The target is a bacterial nucleotidyltransferase.

Target sequence: MTDTIRNKKQIIELLKQNDQKIKSFGVSKIGLFGSFVKNIQNKNSDIDLIVEFEEGEKSYSKFINLAFFLEELLGRKVDLLTDKSLSPHLGHYILNETEYVPL

Starting minibinder sequence: PSLLDRLRRAARAIRSPELRARGERLADDVEAWLAGRGVASAIELTRRALEIWLEWERENGAPPAADDPVAQVYRLVHLIVGRHFGFPPDPAFQ

The predicted pose of the binder on its target:
């Protein structure tokens, strides 16, 4: 079993190491938000991620297969959002705290 | 009939009692999720549908035929959840 993710640095490192695989799902950007960014996570915290798809690449198959890949990679449940799933007021809050990983 | 009605019909048609019970519970949870009352995420609902498919495949030695109730449960969960999130029609399921 892989090591348990404990902090955002570990998440960011794994995402960077797998950048080409993540891009293969049609993703242009991936960011971390929520408890791991705020350093208030515990052993049961889900990992909150937001993605942007390249123009014309968006499909539920790509979205869900990315989510499955990320859960296997990170060893935790993932809550995966797109920029299009954000409401105007909640979206600003989430985007302001999001830490993007260079792909 | 609605996609949810079709999902329930497919789940009830699963011949394996164990897989049928899982399919029927999945349909209940999809309904709750659509109504904003469920605790399961879209990822969890879709994974549960896939797990029913994979267990059937393991037991039978080949993937279910497209018209098999198990394949229809997976297809319908995928369509329901994708539509709810506003994803475009998925060519893989056309």
């Amino acid at each position: 079993m892989t090591d348990t993710i404990r902090n955002k640095k570990q998440i960011i490192e794994l995402l960077k190491q797998n950048d080409q695989k993540i891009k293969s799902f049609g993703v242009s950007k991936i960011g971390l938000f929520g408890s791991f960014v705020k350093n208030i996570q515990n052993k049961n915290s889900d990992i909150d991620l937001i993605v942007e798809f390249e123009e014309g690449e968006k499909s539920y198959s790509k979205f869900i297969n990315l989510a499955f890949f990320l859960e296997e990679l990170l060893g935790r449940k993932v809550d995966l959002l797109t920029d299009k799933s954000l409401s105007p007021h909640l979206g600003h809050y989430i985007l302001n705290e999001t830490e993007y990983v260079p792909l | 009939p609605s996609l949810l009605d079709r999902l329930r019909r497919a789940a009830r048609a699963i011949r394996s009692p164990e897989l049928r019970a899982r399919g029927e519970r999945l349909a209940d949870d999809v309904e709750a999720w659509l109504a904003g009352r469920g605790v399961a995420s879209a990822i969890e609902l879709t994974r549960r549908a896939l797990e029913i498919w994979l267990e059937w495949e393991r037991e039978n030695g080949a993937p279910p035929a497209a018209d098999d109730p198990v394949a229809q449960v997976y297809r319908l969960v995928h369509l329901i959840v994708g539509r709810h999130f506003g994803f475009p029609p998925d060519p893989a399921f056309q």

All structures and binding effects described here were inferred by computation, not observed in experiments.

## Variant 1: Arg47Gln and Asp90Asn

Arg47Gln and Asp90Asn neutralized two binder charges. Arg47, in helix 3, had rested against target Phe68 and formed a salt bridge with target Glu71, while loop residue Asp90 had hydrogen-bonded to the backbone and side chain of target Ser61.

The result was a large predicted loss, so the starting design remained the parent sequence. The complex could not be modelled reliably. Either charge may have mattered, since amides cannot form salt bridges and generally accept hydrogen bonds more weakly than carboxylates.

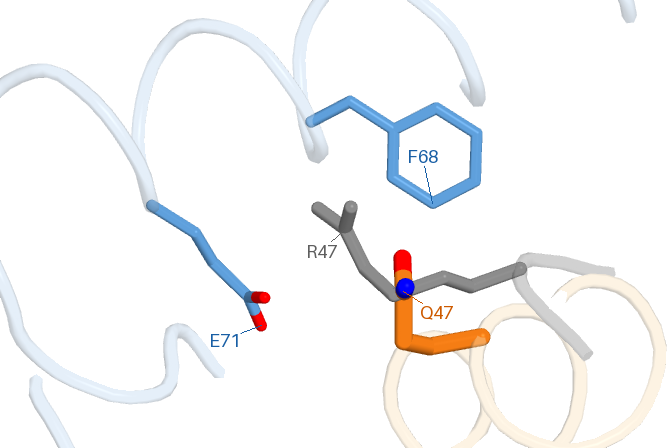
Arg47Gln near target Phe68 and Glu71, with the old side chain gray, the new one orange and target residues blue. The close-ups each come from a single predicted structure, whose polar contacts are dashed; the text counts only contacts that most of the models share.

## Variant 2: His78Phe

His78Phe replaced a helix 4 histidine that had contacted target Tyr60 and Ser61, hydrogen-bonding to the serine.

Predicted binding was reduced. The phenylalanine lay against target Tyr60 and Ile64 and no longer engaged Ser61. Beside a hydroxyl, a polar ring probably fitted better than a purely hydrophobic one.

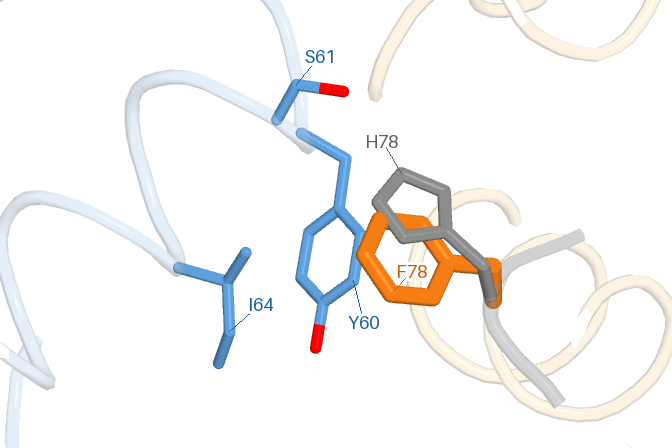
His78Phe with target Tyr60, Ser61 and Ile64.

## Variant 3: Thr46Lys and Phe87Tyr

Thr46Lys altered a helix 3 residue that had hydrogen-bonded to target Tyr60 and touched Ile64. Phe87Tyr added a hydroxyl to a loop ring nestled among target Lys58, Ser59, Tyr60 and Phe63.

This variant greatly underperformed in silico and had no dependable bound arrangement. A long cation may have fitted poorly in the threonine's place, or the hydroxyl may have been costly to bury.

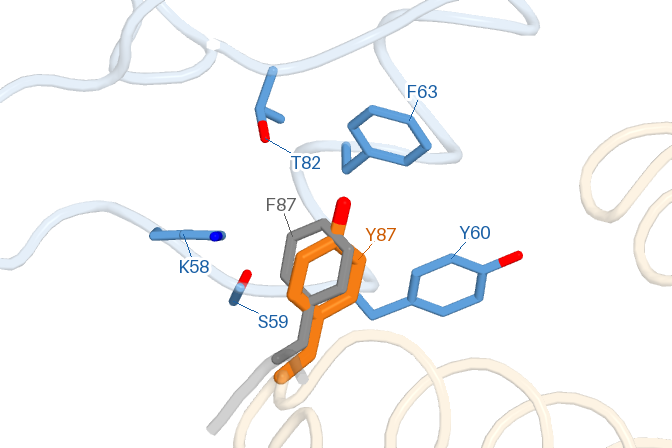
Phe87Tyr overlaid on the parent's pose, among target Lys58, Ser59, Tyr60 and Phe63.

## Variant 4: Ala42Gln

Ala42Gln lengthened a helix 3 side chain that had only grazed target Tyr60 and Ile64.

Predicted binding was essentially unchanged, and the substitution was not kept. The glutamine reached the backbone of target Leu80 with a hydrogen bond, which perhaps only repaid the cost of desolvating and ordering a flexible side chain.

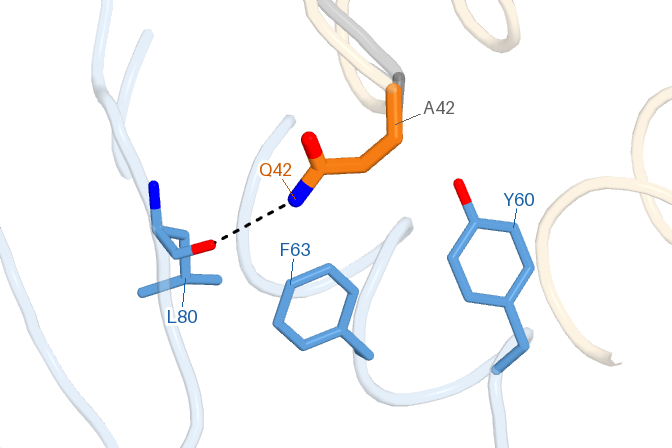
Ala42Gln with target Tyr60, Phe63 and Leu80.

## Variant 5: Leu50Phe

Leu50Phe put a ring in helix 3 where leucine had leaned on target Phe68.

A predicted loss followed. The new ring found no lasting contact with the target, and binder His78 lost its hydrogen bond to target Ser61. The more rigid side chain apparently could not reproduce the leucine's fit, even with an aromatic partner nearby.

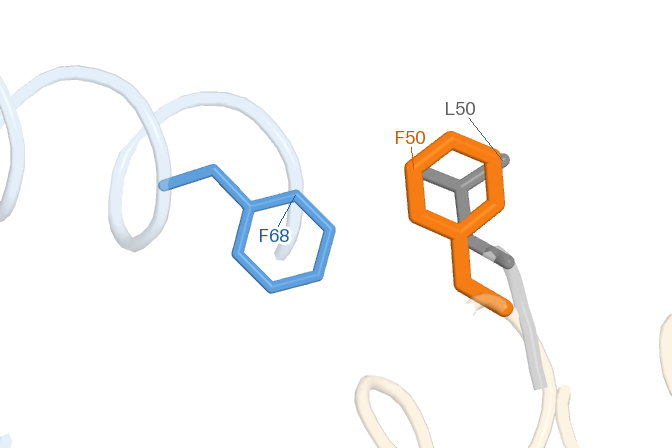
Leu50Phe beside target Phe68.

## Variant 6: Ile43Asn

Ile43Asn changed a helix 3 residue that had covered target Ile64, Ala67 and Phe68.

Predicted binding was sharply reduced, and the binder's placement became uncertain. A short, polar amide probably offered too little hydrocarbon to cover this nonpolar face of the target helix.

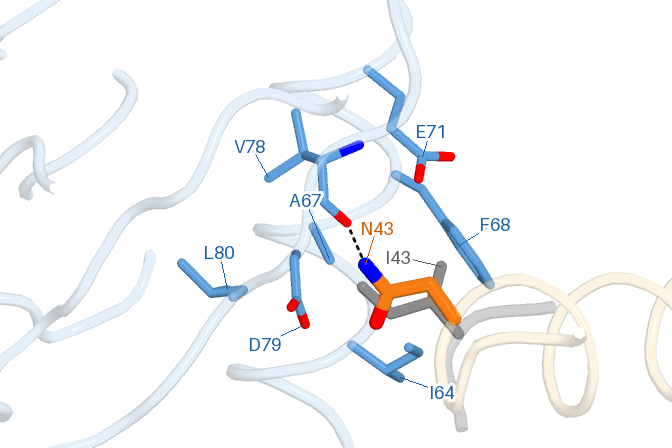
Ile43Asn with target residues including Ile64, Ala67 and Phe68.

## Variant 7: Pro88Tyr

Pro88Tyr replaced a loop proline that had made only glancing contact with target Lys58.

The variant underperformed in silico and yielded no trustworthy model of the complex. So faint a contact hardly explained the outcome. Proline restricts the backbone, and it may have helped position the neighbouring binder Phe87.

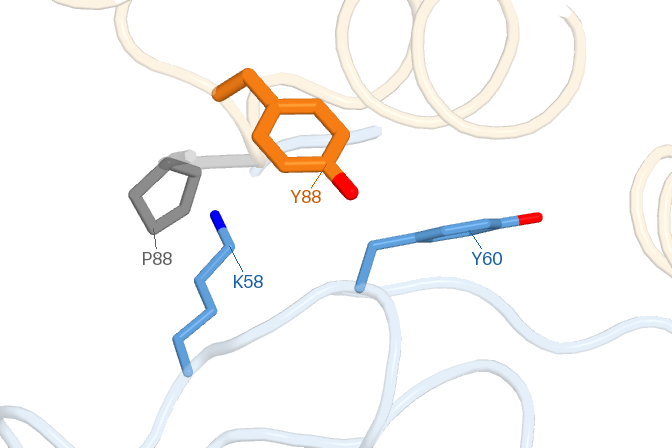
Pro88Tyr near target Lys58 and Tyr60.

## Variant 8: Arg47His and His78Leu

Arg47His and His78Leu affected helices 3 and 4. The arginine had engaged target Phe68 and Glu71, and the histidine target Tyr60 and Ser61.

Together they caused a large predicted loss, leaving no well-defined binding geometry. Histidine is shorter than arginine and usually neutral, and leucine's side chain cannot hydrogen-bond, so polar complementarity may have suffered at either site.

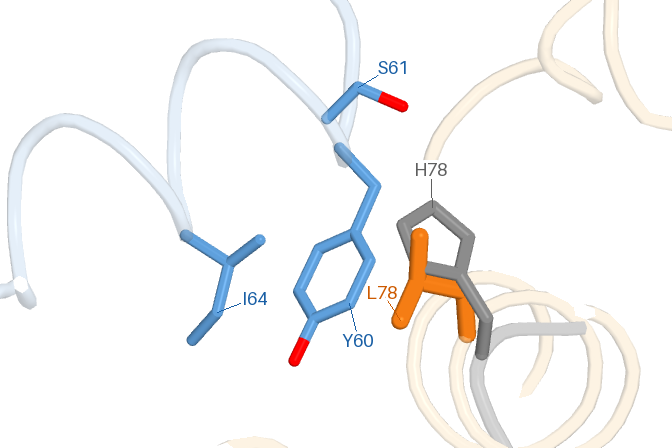
His78Leu with target Tyr60, Ser61 and Ile64.

## Variant 9: Glu44Pro and Phe87Leu

Glu44Pro removed a helix 3 carboxylate that had formed a salt bridge with target Lys77. Phe87Leu shrank the loop residue lying against target Lys58, Ser59, Tyr60 and Phe63.

Predicted binding was reduced. The proline made no stable contact, while the leucine kept all the ring's partners except Ser59. Binder Phe85 now reached target Ser85, and binder Pro88 engaged target Lys58 and the Tyr60 backbone, but binder His78 and Asp90 each lost a hydrogen bond to target Ser61. The new contacts apparently did not compensate, and proline may also have strained the helix.

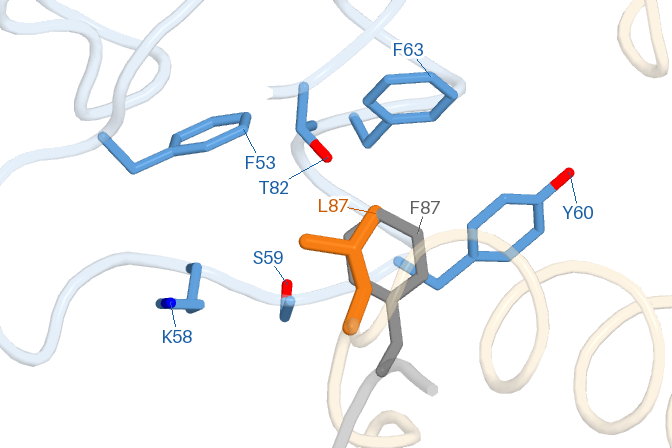
Phe87Leu among target Lys58, Ser59, Tyr60 and Phe63.

## Variant 10: Val81Phe

Val81Phe enlarged a helix 4 side chain that had sat against target Tyr60.

It brought a large predicted gain, and this variant became the parent sequence. Phe81 still contacted Tyr60, now joined by binder Phe85, while binder Pro88 and Asp90 settled against target Lys58 and Ser59, respectively. The larger ring probably enclosed the tyrosine more fully and helped seat the nearby loop, outweighing the loss of the hydrogen bond from binder His78 to target Ser61.

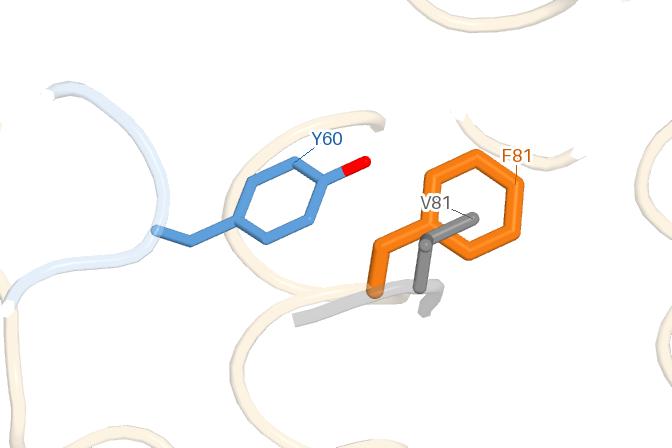
Val81Phe beside target Tyr60.

## Variant 11: Ala42Met and Arg47Ile

Ala42Met and Arg47Ile placed hydrophobic side chains in helix 3 of the new parent sequence. The alanine had skimmed target Tyr60 and Ile64, and the arginine had spanned target Phe68 and Glu71.

The pair underperformed by a wide margin in silico, with no credible docked structure. Isoleucine cannot form the salt bridge to Glu71, which was a plausible cause, although crowding by methionine could not be excluded.

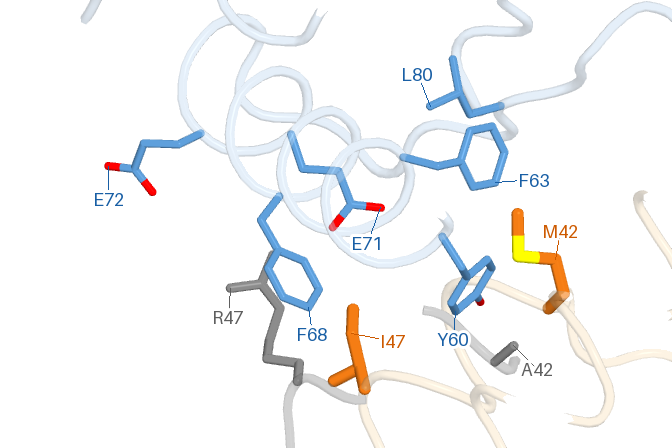
Ala42Met and Arg47Ile with target residues including Tyr60, Phe68 and Glu71.

## Variant 12: Thr46Ser and Leu50Asn

Thr46Ser took a methyl group from a residue that, in this parent, hydrogen-bonded to target Tyr60 and touched Ile64 and Phe68. Leu50Asn made another partner of target Phe68 polar.

The outcome was a predicted loss. Serine retained the Tyr60 bond and Ile64 contact, and asparagine still met Phe68, but binder Asp90 lost its bond to the target Ser61 backbone. Poorer nonpolar coverage of Phe68 was a likely reason, and either substitution could have contributed.

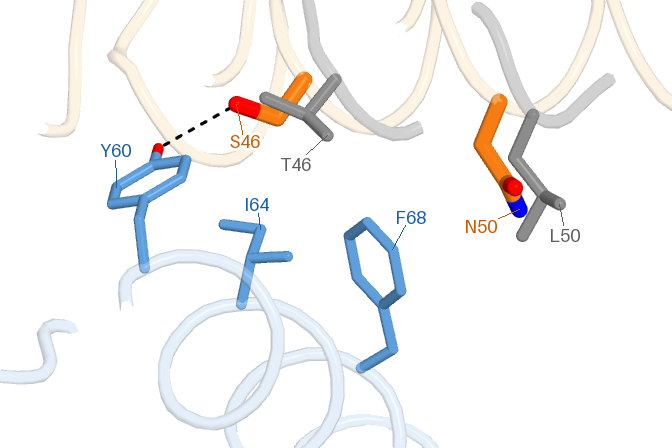
Thr46Ser and Leu50Asn with target Tyr60, Ile64 and Phe68.

## Variant 13: Glu44Lys and Asp90Met

Glu44Lys reversed the charge paired with target Lys77. Asp90Met replaced the loop carboxylate that had touched target Ser59 and hydrogen-bonded to Ser61.

Predicted binding was greatly reduced, and new contacts could not be assigned with confidence. Repulsion between the lysines, the removal of the loop's hydrogen bonds, or both might have been responsible.

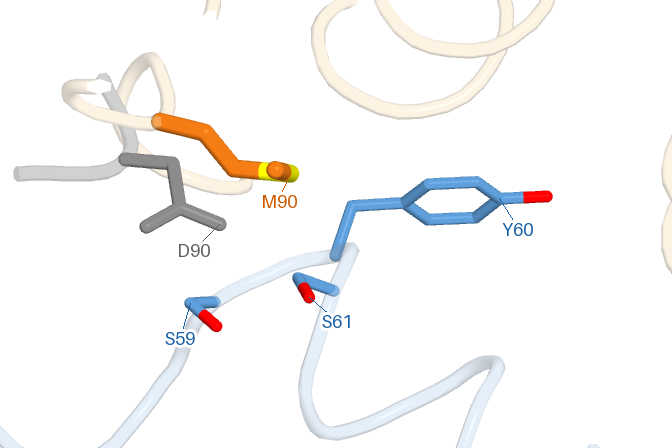
Asp90Met near target Ser59, Tyr60 and Ser61.

## Variant 14: Ile43Lys and Thr46Ser

Ile43Lys introduced a charge where isoleucine had covered target Ile64, Ala67 and Phe68. Thr46Ser again trimmed the residue bonded to target Tyr60 and touching Ile64 and Phe68.

This variant outperformed the parent sequence in silico and replaced it, carrying both substitutions forward. The lysine lay along target Ile64, Phe68 and Glu71, formed a salt bridge with Glu71 and hydrogen-bonded to the target Val78 backbone. The serine kept only the Tyr60 bond. Binder Tyr74 and His78 gained hydrogen bonds to target Asn65 and Ser61, respectively, while binder Asp90 lost its bond to the Ser61 backbone.

Unlike asparagine, lysine probably had enough hydrocarbon to cover the nonpolar patch while reaching polar partners beyond it. Neither substitution was tested alone, however, so the credit could not be divided.

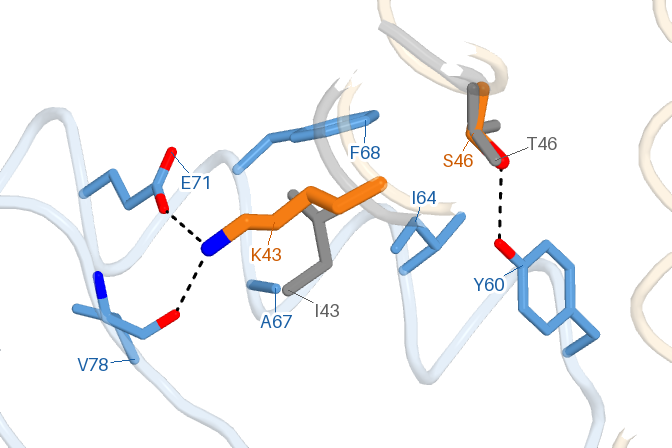
Ile43Lys and Thr46Ser with target Tyr60, Ile64, Ala67, Phe68, Glu71 and Val78.

## Variant 15: Val39Thr and Phe85Leu

Val39Thr changed a loop residue with no persistent target contact, and Phe85Leu changed a helix 4 ring resting on target Tyr60.

Predicted binding stayed about the same, and neither was retained. The threonine remained unengaged and the leucine still met Tyr60, suggesting that position 85 did not require a ring. Binder Asp90 regained its bond to the target Ser61 backbone, while binder Tyr74 and His78 lost their hydrogen bonds to the target.

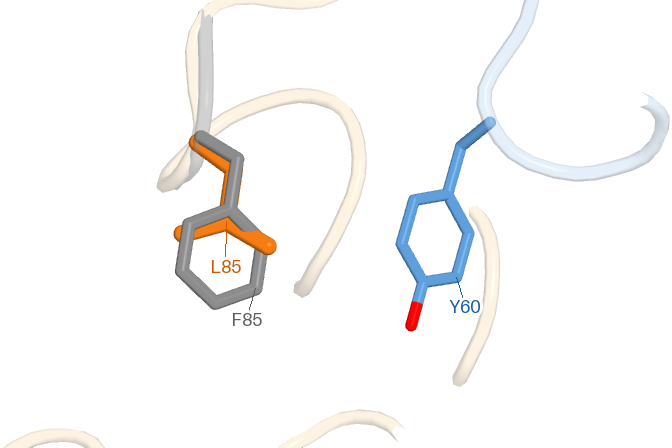
Phe85Leu beside target Tyr60.

## Variant 16: Arg47Glu

Arg47Glu reversed the charge of the residue that had lain on target Phe68 and paired with Glu71.

The predicted loss was large. Glutamate still contacted Phe68, but the salt bridge was gone, and the two carboxylates probably repelled each other. This single substitution supported the importance of positive charge here, which the earlier paired changes had only suggested.

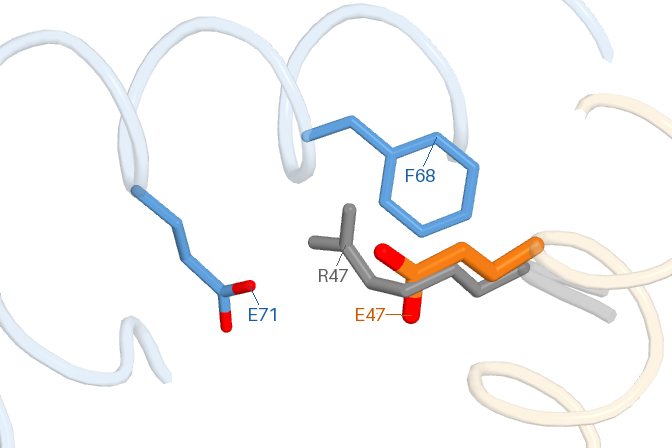
Arg47Glu with target Phe68 and Glu71.

## Variant 17: Ser41Asp and His78Phe

Ser41Asp added a charge at a loop position without a regular target partner. His78Phe again replaced the ring that touched target Tyr60 and hydrogen-bonded to Ser61.

The combination underperformed in silico. The aspartate only brushed target Lys77, and the phenylalanine contacted target Tyr60, Ser61 and Ile64 without a hydrogen bond. This agreed with a preference for a polar ring at position 78, though the aspartate's share was unknown.

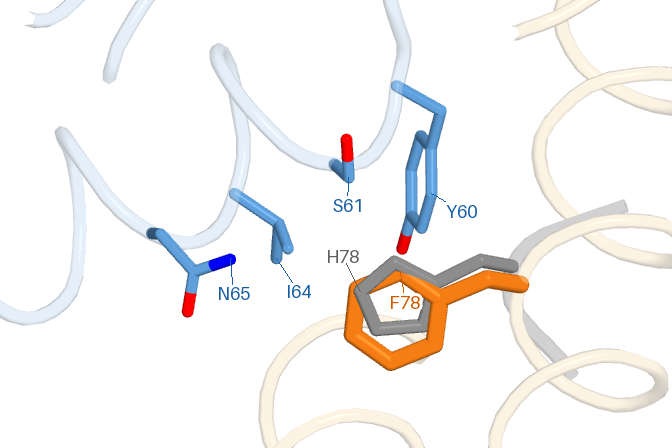
His78Phe with target Tyr60, Ser61, Ile64 and Asn65.

## Variant 18: Ala42His and His78Phe

Ala42His enlarged a residue in marginal contact with target Tyr60, while His78Phe removed the same polar partner of target Tyr60 and Ser61.

A large predicted loss resulted. His42 pressed against and hydrogen-bonded to target Tyr60, and Phe78 met target Tyr60, Ser61 and Ile64. Binder Phe93 gained contact with target Ser61, but binder Tyr74 lost its bond to target Asn65. The contacts did not readily explain the size of the effect, although burying histidine at position 42 may have added to the cost of His78Phe.

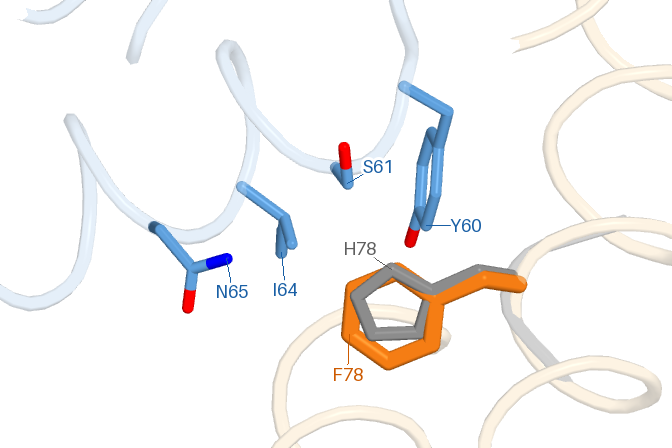
His78Phe near target Tyr60, Ser61, Ile64 and Asn65.

## What the predictions favored

The best design was variant 14, which carried Ile43Lys, Thr46Ser and Val81Phe. It showed a large predicted gain over the start, with a confidently modelled interface.

Final sequence: PSLLDRLRRAARAIRSPELRARGERLADDVEAWLAGRGVASAKELSRRALEIWLEWERENGAPPAADDPVAQVYRLVHLIFGRHFGFPPDPAFQ

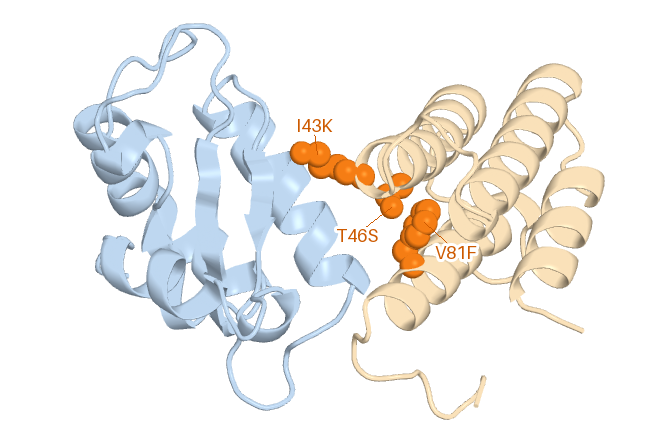
The final complex, with the target pale blue, the binder pale orange and side chains that differ from the start as orange spheres.

Around target Tyr60, the predictions favored close nonpolar enclosure: phenylalanine at binder position 81, the clearest single improvement, supported by Phe87 and by phenylalanine or leucine at 85. A small hydroxyl side chain at 46 supplied a hydrogen bond to the tyrosine. Nearby, the favored binder kept Pro88 in its loop and polar His78 and Asp90 near target Ser61, although Asp90 and Phe87 were only changed in pairs.

Along target Ile64, Phe68 and Glu71, the predictions favored long side chains with hydrocarbon stems and positive tips, as in binder Lys43 and Arg47, with leucine at 50. They disfavored a short amide at 43, a neutral or acidic residue at 47, phenylalanine at 50 or 78, and tyrosine at 88. Extra hydrogen bonds from position 42 brought no predicted gain in the variants that made them.